Designing an antibody against an HNH domain-containing protein

Our target was an HNH domain-containing protein from Candidatus Edwardsbacteria, possibly just one domain of it. Its site consisted mainly of a histidine-bearing loop and a charged stretch of helix.

Here is the target sequence: MFFSEQTLKKAWARAEGKCESTKVVDGRKVPCSRGLHWDKHGMLHEPEGWLARHRVQLANGIIDIAANCEVVCRECHRQATLETG

We started from this antibody Fv: VH: EVQLQESGPSLVKPSQTLSLTCSVTGDSITSSEWSWIRKFPGNKLEYMGYISYNGKINYHPSLKSRISITRDTSKNQYYLQLNSVTTEDTATYYCARLSDPYWGQGTSVTVSS VL: DIVLTQSPATLSVTPGDSVSLSCRASQSVEDYLHWYQQKSHESPRLLIKYAKKLASGIPSRFSGSGSGTDFTLSINSVETEDFGMYFCQQSYSTPITFGGGTKLEIK

This is the structural model for those sequences.
């Protein structure tokens, strides 16, 4: 129970069904843009699965707006996890 | 440290419902994916299904008519129900975190008259 | 369903031998292929994640290779604690599936 359905739908519309994370190519940040599927939210063991990641994480609550909701594919989520730990 | 522990009956009669509980400590069941796996006699593993952090469920197609995976987030537990069991459901049942896995010790379940 | 076919079914070796275990997928799983060891009366233990990455605490005599449909687990100089079952598992697409296993046993 992180983002509301309304926030998720707004973030999804902005993302146009694609991963919004970035990767570095030749010293520049570029969008990942992996194709995703709306109904596979939270299904990280599907090719088009995705999650809603917080851009800003509060200690005591949730910033429940689309600007704080990043639509991220499983591969970019996996890479971020490896970097932090 | 994440720890998982299965609990439930070790003997179930044919046609009954097998009910198991996985108790999770050291992690929240709303932050990861949680699964049930079983090992048959003869060392064959079957991935039965999982419940995702947002409550979405995936079941193995061969089981979807008889399986239910649910959770209680206030107790940090998730559950397996397998209806209409037969002797072919005799196995060791494991609960496991799916990504970066931790496994329970397993619980042996025999289906017999 | 993605079928994972492991070969050989049984591999009999002497400690100190080096071995390779095969896992073949019925369709590409990219690098979403993992290797587990399971000894008698124990839970499965992750050895290799994402085809090639050694899991935490696993001895370096274990290594993984491959991508797509053909994968190999290698054990350099088998030790007595290595005997048991080895399974590959794919997490590319649901249903998540395991291979049929390879039993590594002492000759």
């Amino acid at each position: 129970m992180f983002f509301s359905e309304q926030t998720l739908k707004k973030a999804w519309a902005r993302a146009e069904g694609k991963c919004e994370s970035t990767k570095v190519v030749d010293g520049r940040k570029v969008p990942c843009s992996r194709g995703l599927h709306w109904d596979k939210h939270g299904m990280l063991h599907e090719p088009e699965g995705w999650l809603a990641r917080h851009r800003v994480q509060l200690a005591n609550g949730i910033i429940d707006i689309a600007a704080n909701c990043e639509v991220v594919c499983r591969e970019c989520h996996r890479q971020a996890t490896l970097e932090t730990g | 440290e994440v720890q998982l522990q299965e609990s439930g009956p070790s003997l179930v009669k044919p046609s009954q419902t097998l009910s198991l509980t996985c108790s999770v400590t050291g992690d929240s069941i709303t932050s990861s994916e949680w699964s049930w796996i079983r090992k048959f006699p003869g060392n064959k593993l079957e991935y039965m299904g999982y419940i995702s952090y947002n409550g979405k469920i995936n079941y193995h197609p061969s089981l979807k008519s008889r399986i239910s995976i649910t959770r209680d987030t206030s107790k940090n537990q998730y559950y397996l129900q397998l209806n209409s069991v037969t002797t072919e459901d005799t196995a060791t049942y494991y609960c496991a975190r799916l990504s970066d896995p931790y496994w329970g010790q397993g619980t042996s379940v025999t289906v017999s008259s | 369903d993605i079928v994972l076919t492991q070969s050989p079914a049984t591999l009999s070796v002497t400690p100190g031998d080096s071995v390779s275990l095969s896992c073949r997928a019925s369709q590409s799983v990219e690098d979403y292929l993992h290797w587990y060891q399971q000894k008698s009366h124990e839970s499965p233990r992750l050895l290799i994640k994402y085809a090639k990455k050694l899991a935490s605490g696993i001895p370096s005599r274990f290594s993984g290779s491959g991508s797509g449909t053909d994968f190999t687990l290698s054990i350099n100089s088998v030790e007595t604690e290595d005997f048991g079952m080895y399974f590959c598992q794919q997490s590319y697409s649901t249903p998540i599936t395991f291979g049929g296993g390879t039993k590594l046993e002492i000759k």

Every structure and binding outcome you will meet here was computed rather than measured. Numbering runs sequentially along each chain. I'll label antibody residues heavy or light, and unlabelled residues belong to the target.

In the starting model, the heavy chain met the loop between D39 and H45, while the light chain covered H45 to P47 and the helix residues R74, E75 and R78. Each variant was made from the best design so far, which I'll call the template.

1. We began with light Y92M + light T94Y. Light Y92 lay against P47 and hydrogen-bonded to R74 through its backbone, while light T94 paired backbones with H45 and bonded to E46. Applied to the template, these mutations were predicted to strongly disfavor binding. No reliable pose emerged, perhaps because tyrosine was too bulky for the threonine's place beside E46.

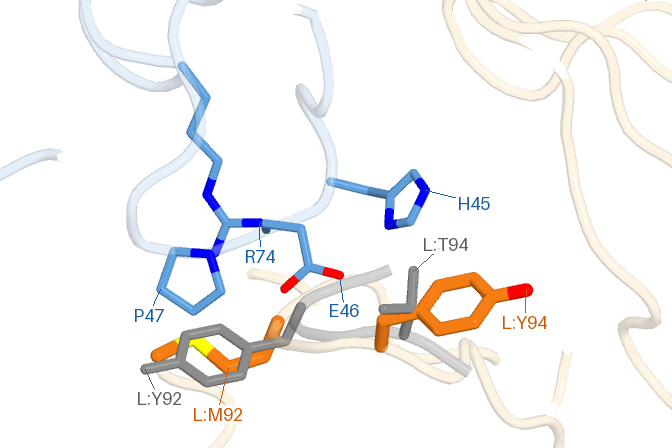
Light Y92M + light T94Y are shown near H45, E46, P47 and R74, with old side chains gray, new ones orange and target residues blue. In every panel, a dashed line is a polar contact in that particular model; some don't hold up in repeat predictions, and the text doesn't count them.

2. Next came heavy E33R + heavy Y53H + light S91E. Heavy E33 grazed G42, L44 and H45, heavy Y53 rested on G42, and the light S91 backbone bonded to R74. The combination greatly weakened predicted binding. The complex was too uncertain to read, though reversing a charge beside H45 may have contributed.

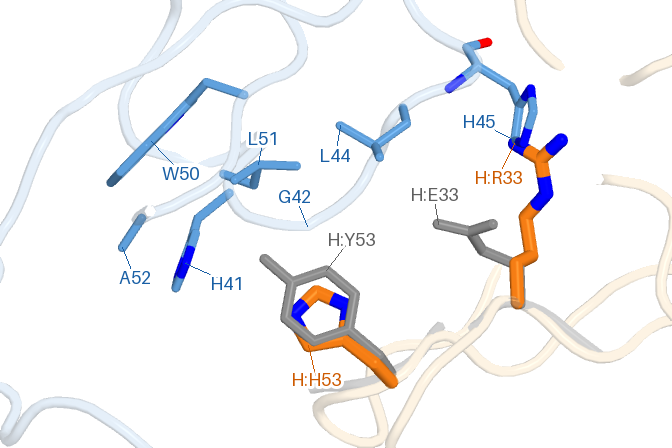
Heavy Y53H + heavy E33R are laid onto the template's pose near H41, G42, L44 and H45.

3. Let's talk about heavy N54A + light Y92T + light T94Y. Heavy N54 bonded to the H41 backbone, light Y92 met P47 and R74, and light T94 held H45 and E46. This set badly hurt predicted binding and left no dependable pose. Losing the amide, losing the ring over P47 or crowding E46 could each have been responsible.

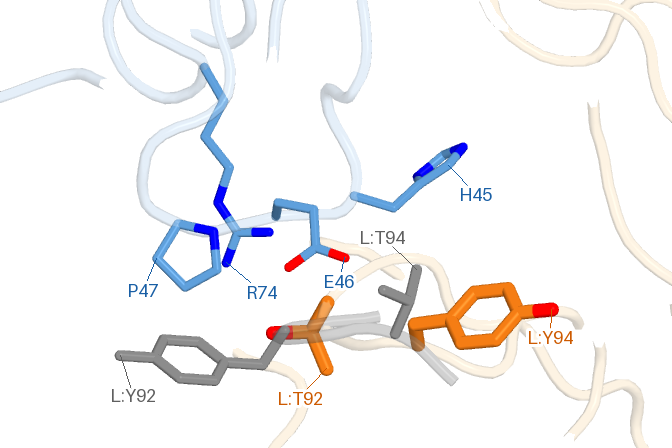
Light Y92T + light T94Y appear with H45, E46, P47 and R74.

4. Light Y92T + light I96V shortened the side chains lying against P47 and H45, respectively. Applied to the template, the pair was computed to strongly disfavor binding. The antibody could not be placed with confidence. Both mutations removed nonpolar surface, so the fit against the loop may have loosened.

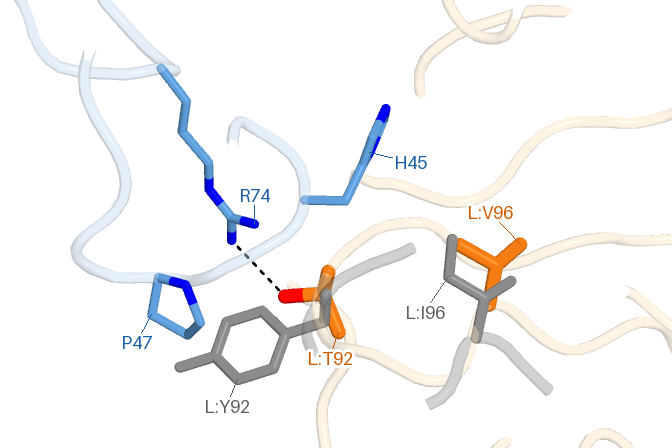
Light Y92T + light I96V appear with H45, P47 and R74.

5. Now consider heavy S52L + light Y50G + light S91Y. Heavy S52 bonded to the G42 backbone, light Y50 leaned on R78, and the light S91 backbone bonded to R74. These mutations sharply weakened modelled binding, with no trustworthy pose. An aromatic ring makes a good partner for arginine's flat, charged end, so removing it from R78 was one plausible cost.

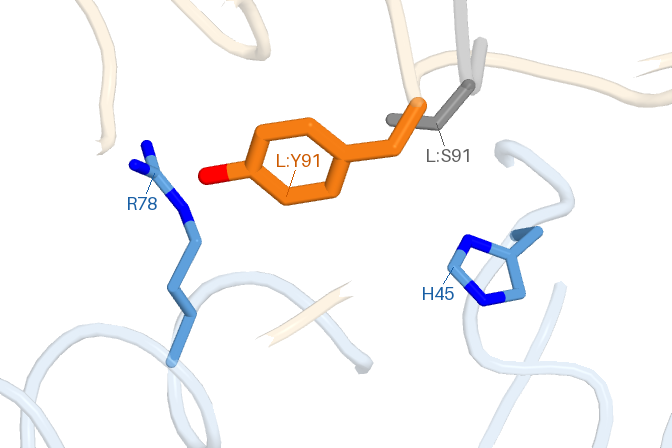
Light S91Y is shown with H45 and R78.

6. Let's turn to heavy Y53D + light Y50V + light S91R, where the old residues contacted G42, R78 and R74, respectively. Together they were predicted to hurt binding severely. No new contacts could be assigned. Two interface rings disappeared at once, so we cannot simply blame the incoming arginine.

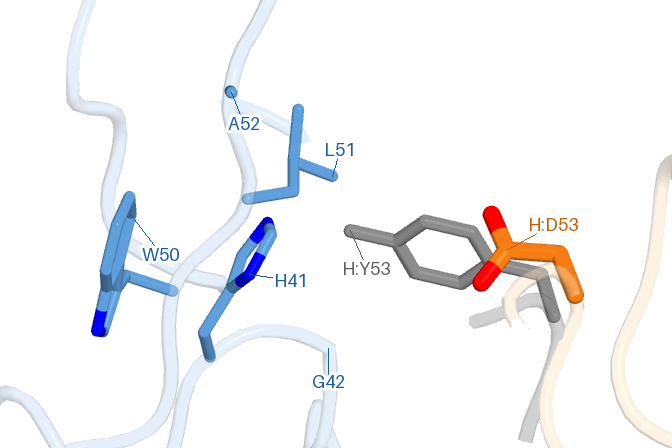
Heavy Y53D is laid onto the template's pose near H41, G42, W50, L51 and A52.

7. Then came heavy Y50R + light Y32V + light Y92I. Heavy Y50 brushed M43 and H45, light Y32 hydrogen-bonded to R74 and E75, and light Y92 met P47 and R74. Applied to the template, the trio strongly disfavored predicted binding, and the pose was unresolved. Valine cannot reproduce tyrosine's side-chain hydrogen bonds, which may explain part of the loss.

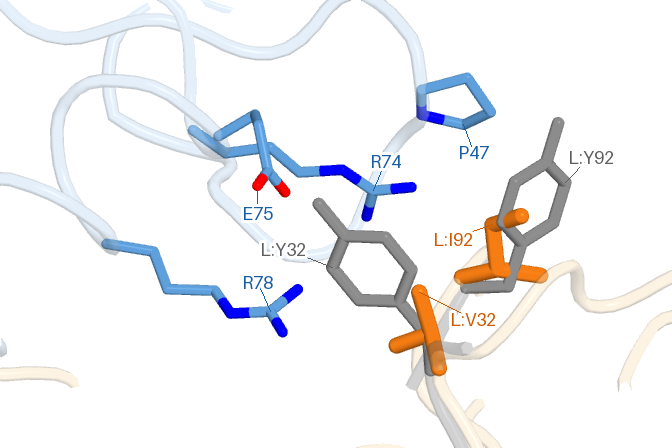
Light Y92I + light Y32V are laid onto the template's pose near P47, R74, E75 and R78.

8. Take heavy S52A + light S91K + light S93T. These serines hydrogen-bonded to G42, R74 and E46, respectively. The mutations improved predicted binding, and this variant became the template. Heavy A52 only skimmed G42 and M43, but light K91 kept the backbone bond to R74, light T93 kept the bond to E46, and heavy Y50 settled against M43. Threonine preserves serine's hydroxyl, and a backbone bond can survive a side-chain swap. The added packing may have outweighed the lost G42 bond, though no mutation was tested alone.

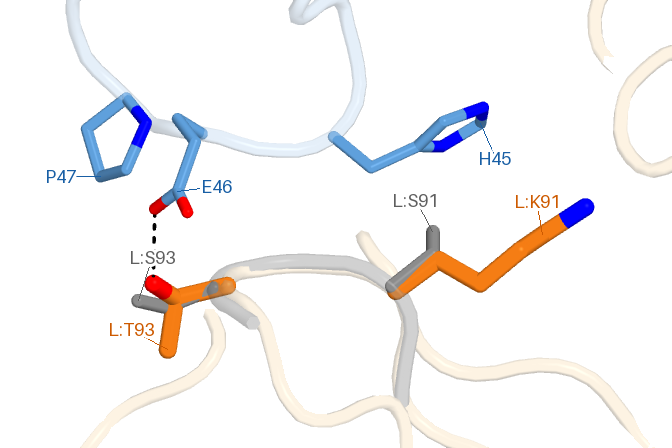
Light S93T + light S91K appear with H45, E46 and P47.

9. Let's talk about heavy D100G + light K52S, where neither original residue had a lasting contact with the target. The pair hurt predicted binding. The replacements made no steady contact either, but heavy Y50 lost its packing against M43 and heavy Y53 lost a hydrogen bond to H41. That suggested an indirect effect, possibly glycine loosening its antibody loop.

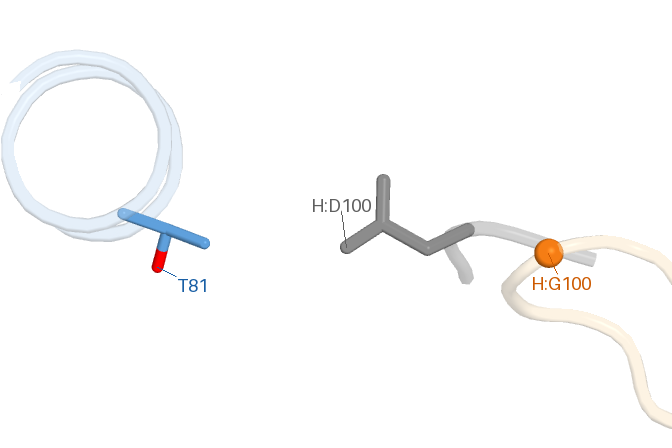
Heavy D100G is shown with T81.

10. Next was heavy N54S + light Y50W. Heavy N54 bonded to the backbone and side chain of H41, and light Y50 lay against R78. Applied to the template, this pair was predicted to disfavor binding. Tryptophan still covered R78, but serine only grazed H41 and G42. Heavy K56 gained packing against H41, light D31 no longer sat close to E75, and light K91 lost its R74 bond. Serine was perhaps too short to do asparagine's job.

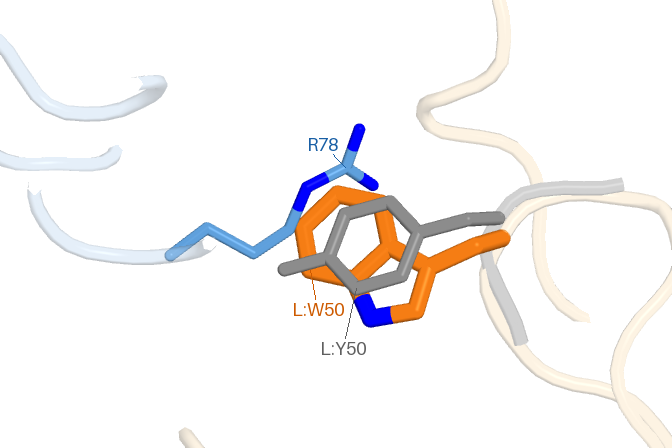
Light Y50W is shown with R78.

11. In heavy L98K + light T93P + light T94V, the leucine had pressed against H45, both threonines had bonded to E46, and light T94 had also paired backbones with H45. The mutations greatly weakened computed binding and gave no credible pose. Likely costs included removing the hydroxyls facing E46 and putting a charge where leucine had packed.

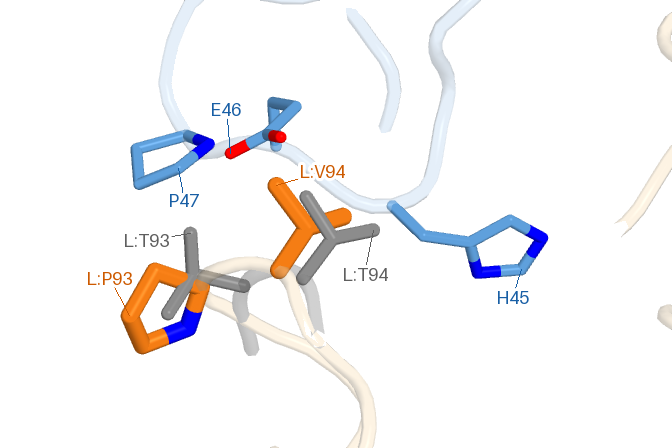
Light T94V + light T93P are laid onto the template's pose near H45, E46 and P47.

12. Let's look at light Y32E + light Y92D. Both tyrosines engaged R74, with light Y32 also reaching E75 and light Y92 covering P47. The pair badly hurt predicted binding, leaving the placement uncertain. You might expect acids to suit an arginine, but they gave up the rings' packing and may have been repelled by E75.

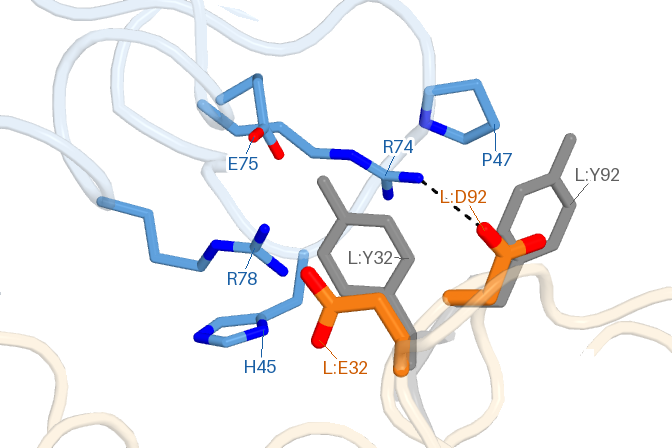
Light Y92D + light Y32E appear with H45, P47, R74, E75 and R78.

13. Now take heavy K56D + light Y32L + light T93S. Heavy K56 bonded to the D39 and H41 backbones and lay along M43, light Y32 held R74 and E75, and light T93 bonded to E46. Applied to the template, these mutations strongly disfavored modelled binding, with no reliable pose. Serine merely restored the starting residue, so suspicion fell on the others: aspartate's side chain cannot donate hydrogen bonds to backbone carbonyls, and leucine lacks a hydroxyl.

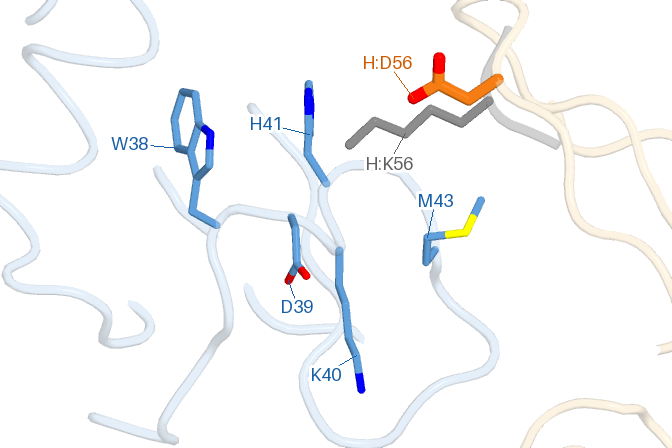
Heavy K56D is laid onto the template's pose near W38, D39, K40, H41 and M43.

14. Another variant carried heavy Y53H + light Y50N + light T94I. Heavy Y53 now rested on F2, G42 and L51 and bonded to H41, light Y50 covered R78, and light T94 held H45 and E46. The set sharply weakened predicted binding. With no clear pose, I can only suggest that losing the ring at R78 or the hydroxyl at E46 mattered.

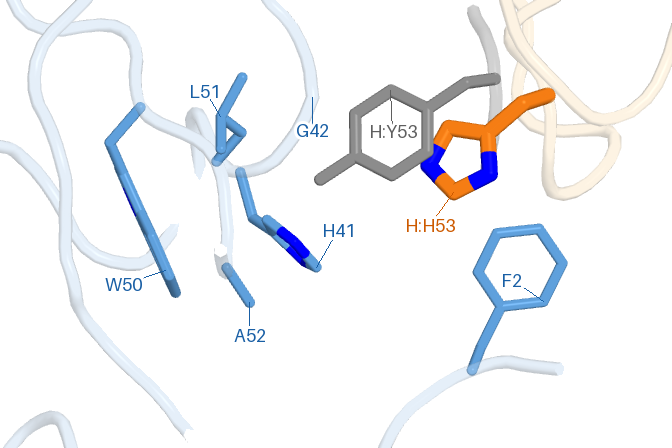
Heavy Y53H is laid onto the template's pose near F2, H41, G42 and L51.

15. Let's talk about heavy S99T + light K53Q + light I96L. Heavy S99 grazed H45, light I96 packed against it, and light K53 had no persistent target contact. These mutations helped predicted binding and were carried into the template. Heavy T99 and light L96 touched H45 only lightly, and light Q53 still had no steady partner. The contacts did not explain the gain.

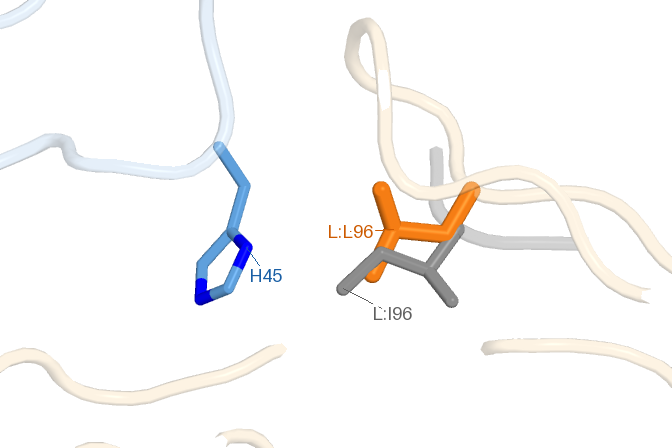
Light I96L is shown with H45.

16. Then came heavy Y53L + heavy N58D. The tyrosine lay against F2, G42 and L51, while the asparagine skimmed M43 and E46. Applied to the template, the pair was predicted to favor binding, and both mutations were kept. Yet heavy L53 only brushed F2, and heavy D58 sat near the similarly charged E46. Neither looked like an advantage, so the reason remained unclear.

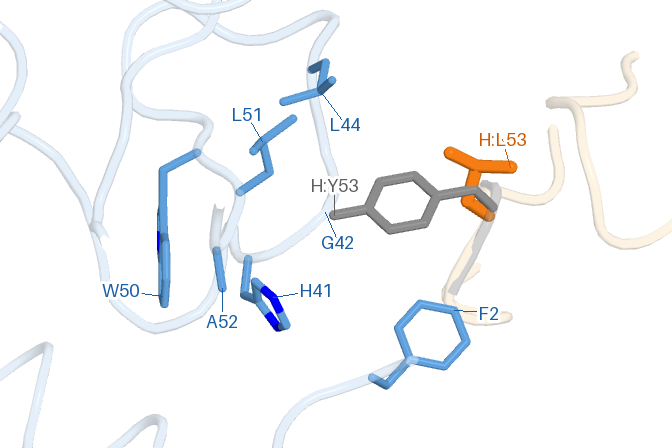
Heavy Y53L appears with F2, H41, G42, L44 and L51.

17. Consider heavy Y50E + light Y50T. The heavy-chain tyrosine covered M43 and H45, and the light-chain one covered R78. The mutations greatly weakened predicted binding. Heavy E50 hydrogen-bonded to H45, and light T50 still met R78. Light K91 and light L96 gained packing against H45 as heavy L98 lost it, and light T94 added a backbone bond to E46. These contacts apparently could not replace the broad aromatic surfaces.

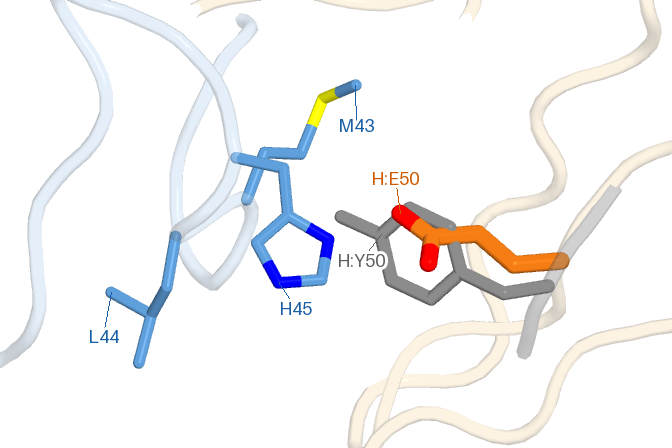
Heavy Y50E appears with M43, L44 and H45.

18. Let's talk about heavy Y50T + light Y50F + light L96G. Heavy Y50 lay against M43 and H45, light Y50 against R78, and light L96 just reached H45. The combination severely hurt computed binding and produced no dependable pose. Phenylalanine retained a ring for R78, so the lost bulk around M43 and H45 seemed the likelier cause.

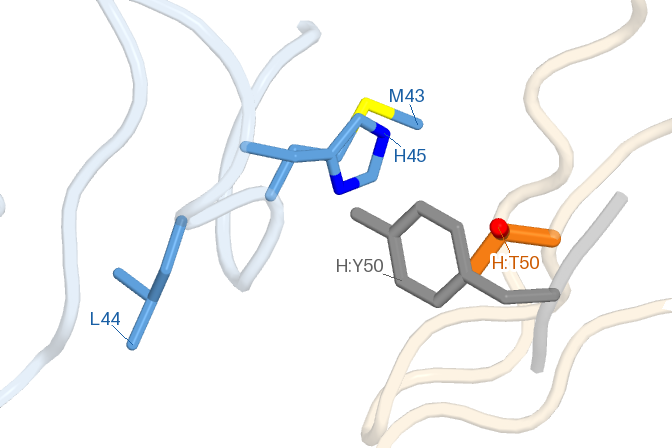
Heavy Y50T appears with M43, L44 and H45.

The best design overall was variant 16, predicted to bind far better than the start. It carried S52A + Y53L + N58D + S99T on the heavy chain and K53Q + S91K + S93T + I96L on the light chain.

Here is its sequence: VH: EVQLQESGPSLVKPSQTLSLTCSVTGDSITSSEWSWIRKFPGNKLEYMGYIALNGKIDYHPSLKSRISITRDTSKNQYYLQLNSVTTEDTATYYCARLTDPYWGQGTSVTVSS VL: DIVLTQSPATLSVTPGDSVSLSCRASQSVEDYLHWYQQKSHESPRLLIKYAKQLASGIPSRFSGSGSGTDFTLSINSVETEDFGMYFCQQKYTTPLTFGGGTKLEIK

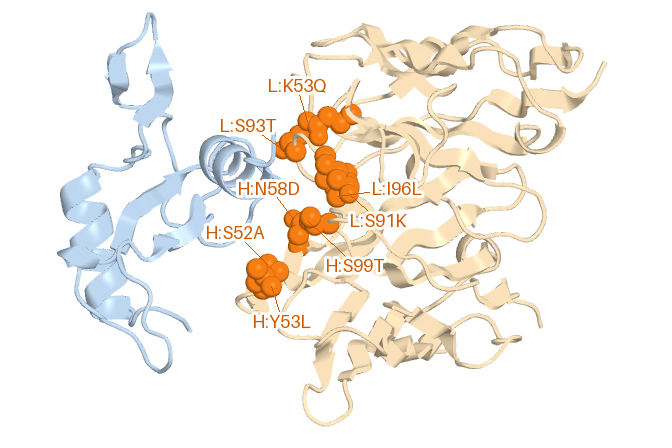
The final complex is shown with the target pale blue, the antibody pale orange and side chains that differ from the start as orange spheres.

So what did this target want from a binder? Along the loop, the predictions favored hydrogen-bond donors for the target's backbone: heavy N54 for H41, and heavy K56 for D39 and H41. In the confidently modelled final complex, aromatic heavy Y50 covered M43 and H45, while nonpolar heavy L98 packed against H45 and heavy E33 bonded to it. Small hydroxyl side chains at light 93 and 94 served E46, and light Y92 covered P47.

At the helix, the predictions favored tyrosine at light 32 for R74 and E75, and at light 50 for R78, which also formed a salt bridge with light D31. There was room for change at heavy 52 and 53, which accepted alanine and leucine, and at light 91, where lysine kept the backbone contact.

The predictions argued against replacing the tyrosines at heavy 50 and light 32, 50 and 92, removing the donors at heavy 54 and 56, or giving up light T94. Every variant that did so fared worse, although mutations always came in groups, so each position's share remains an inference.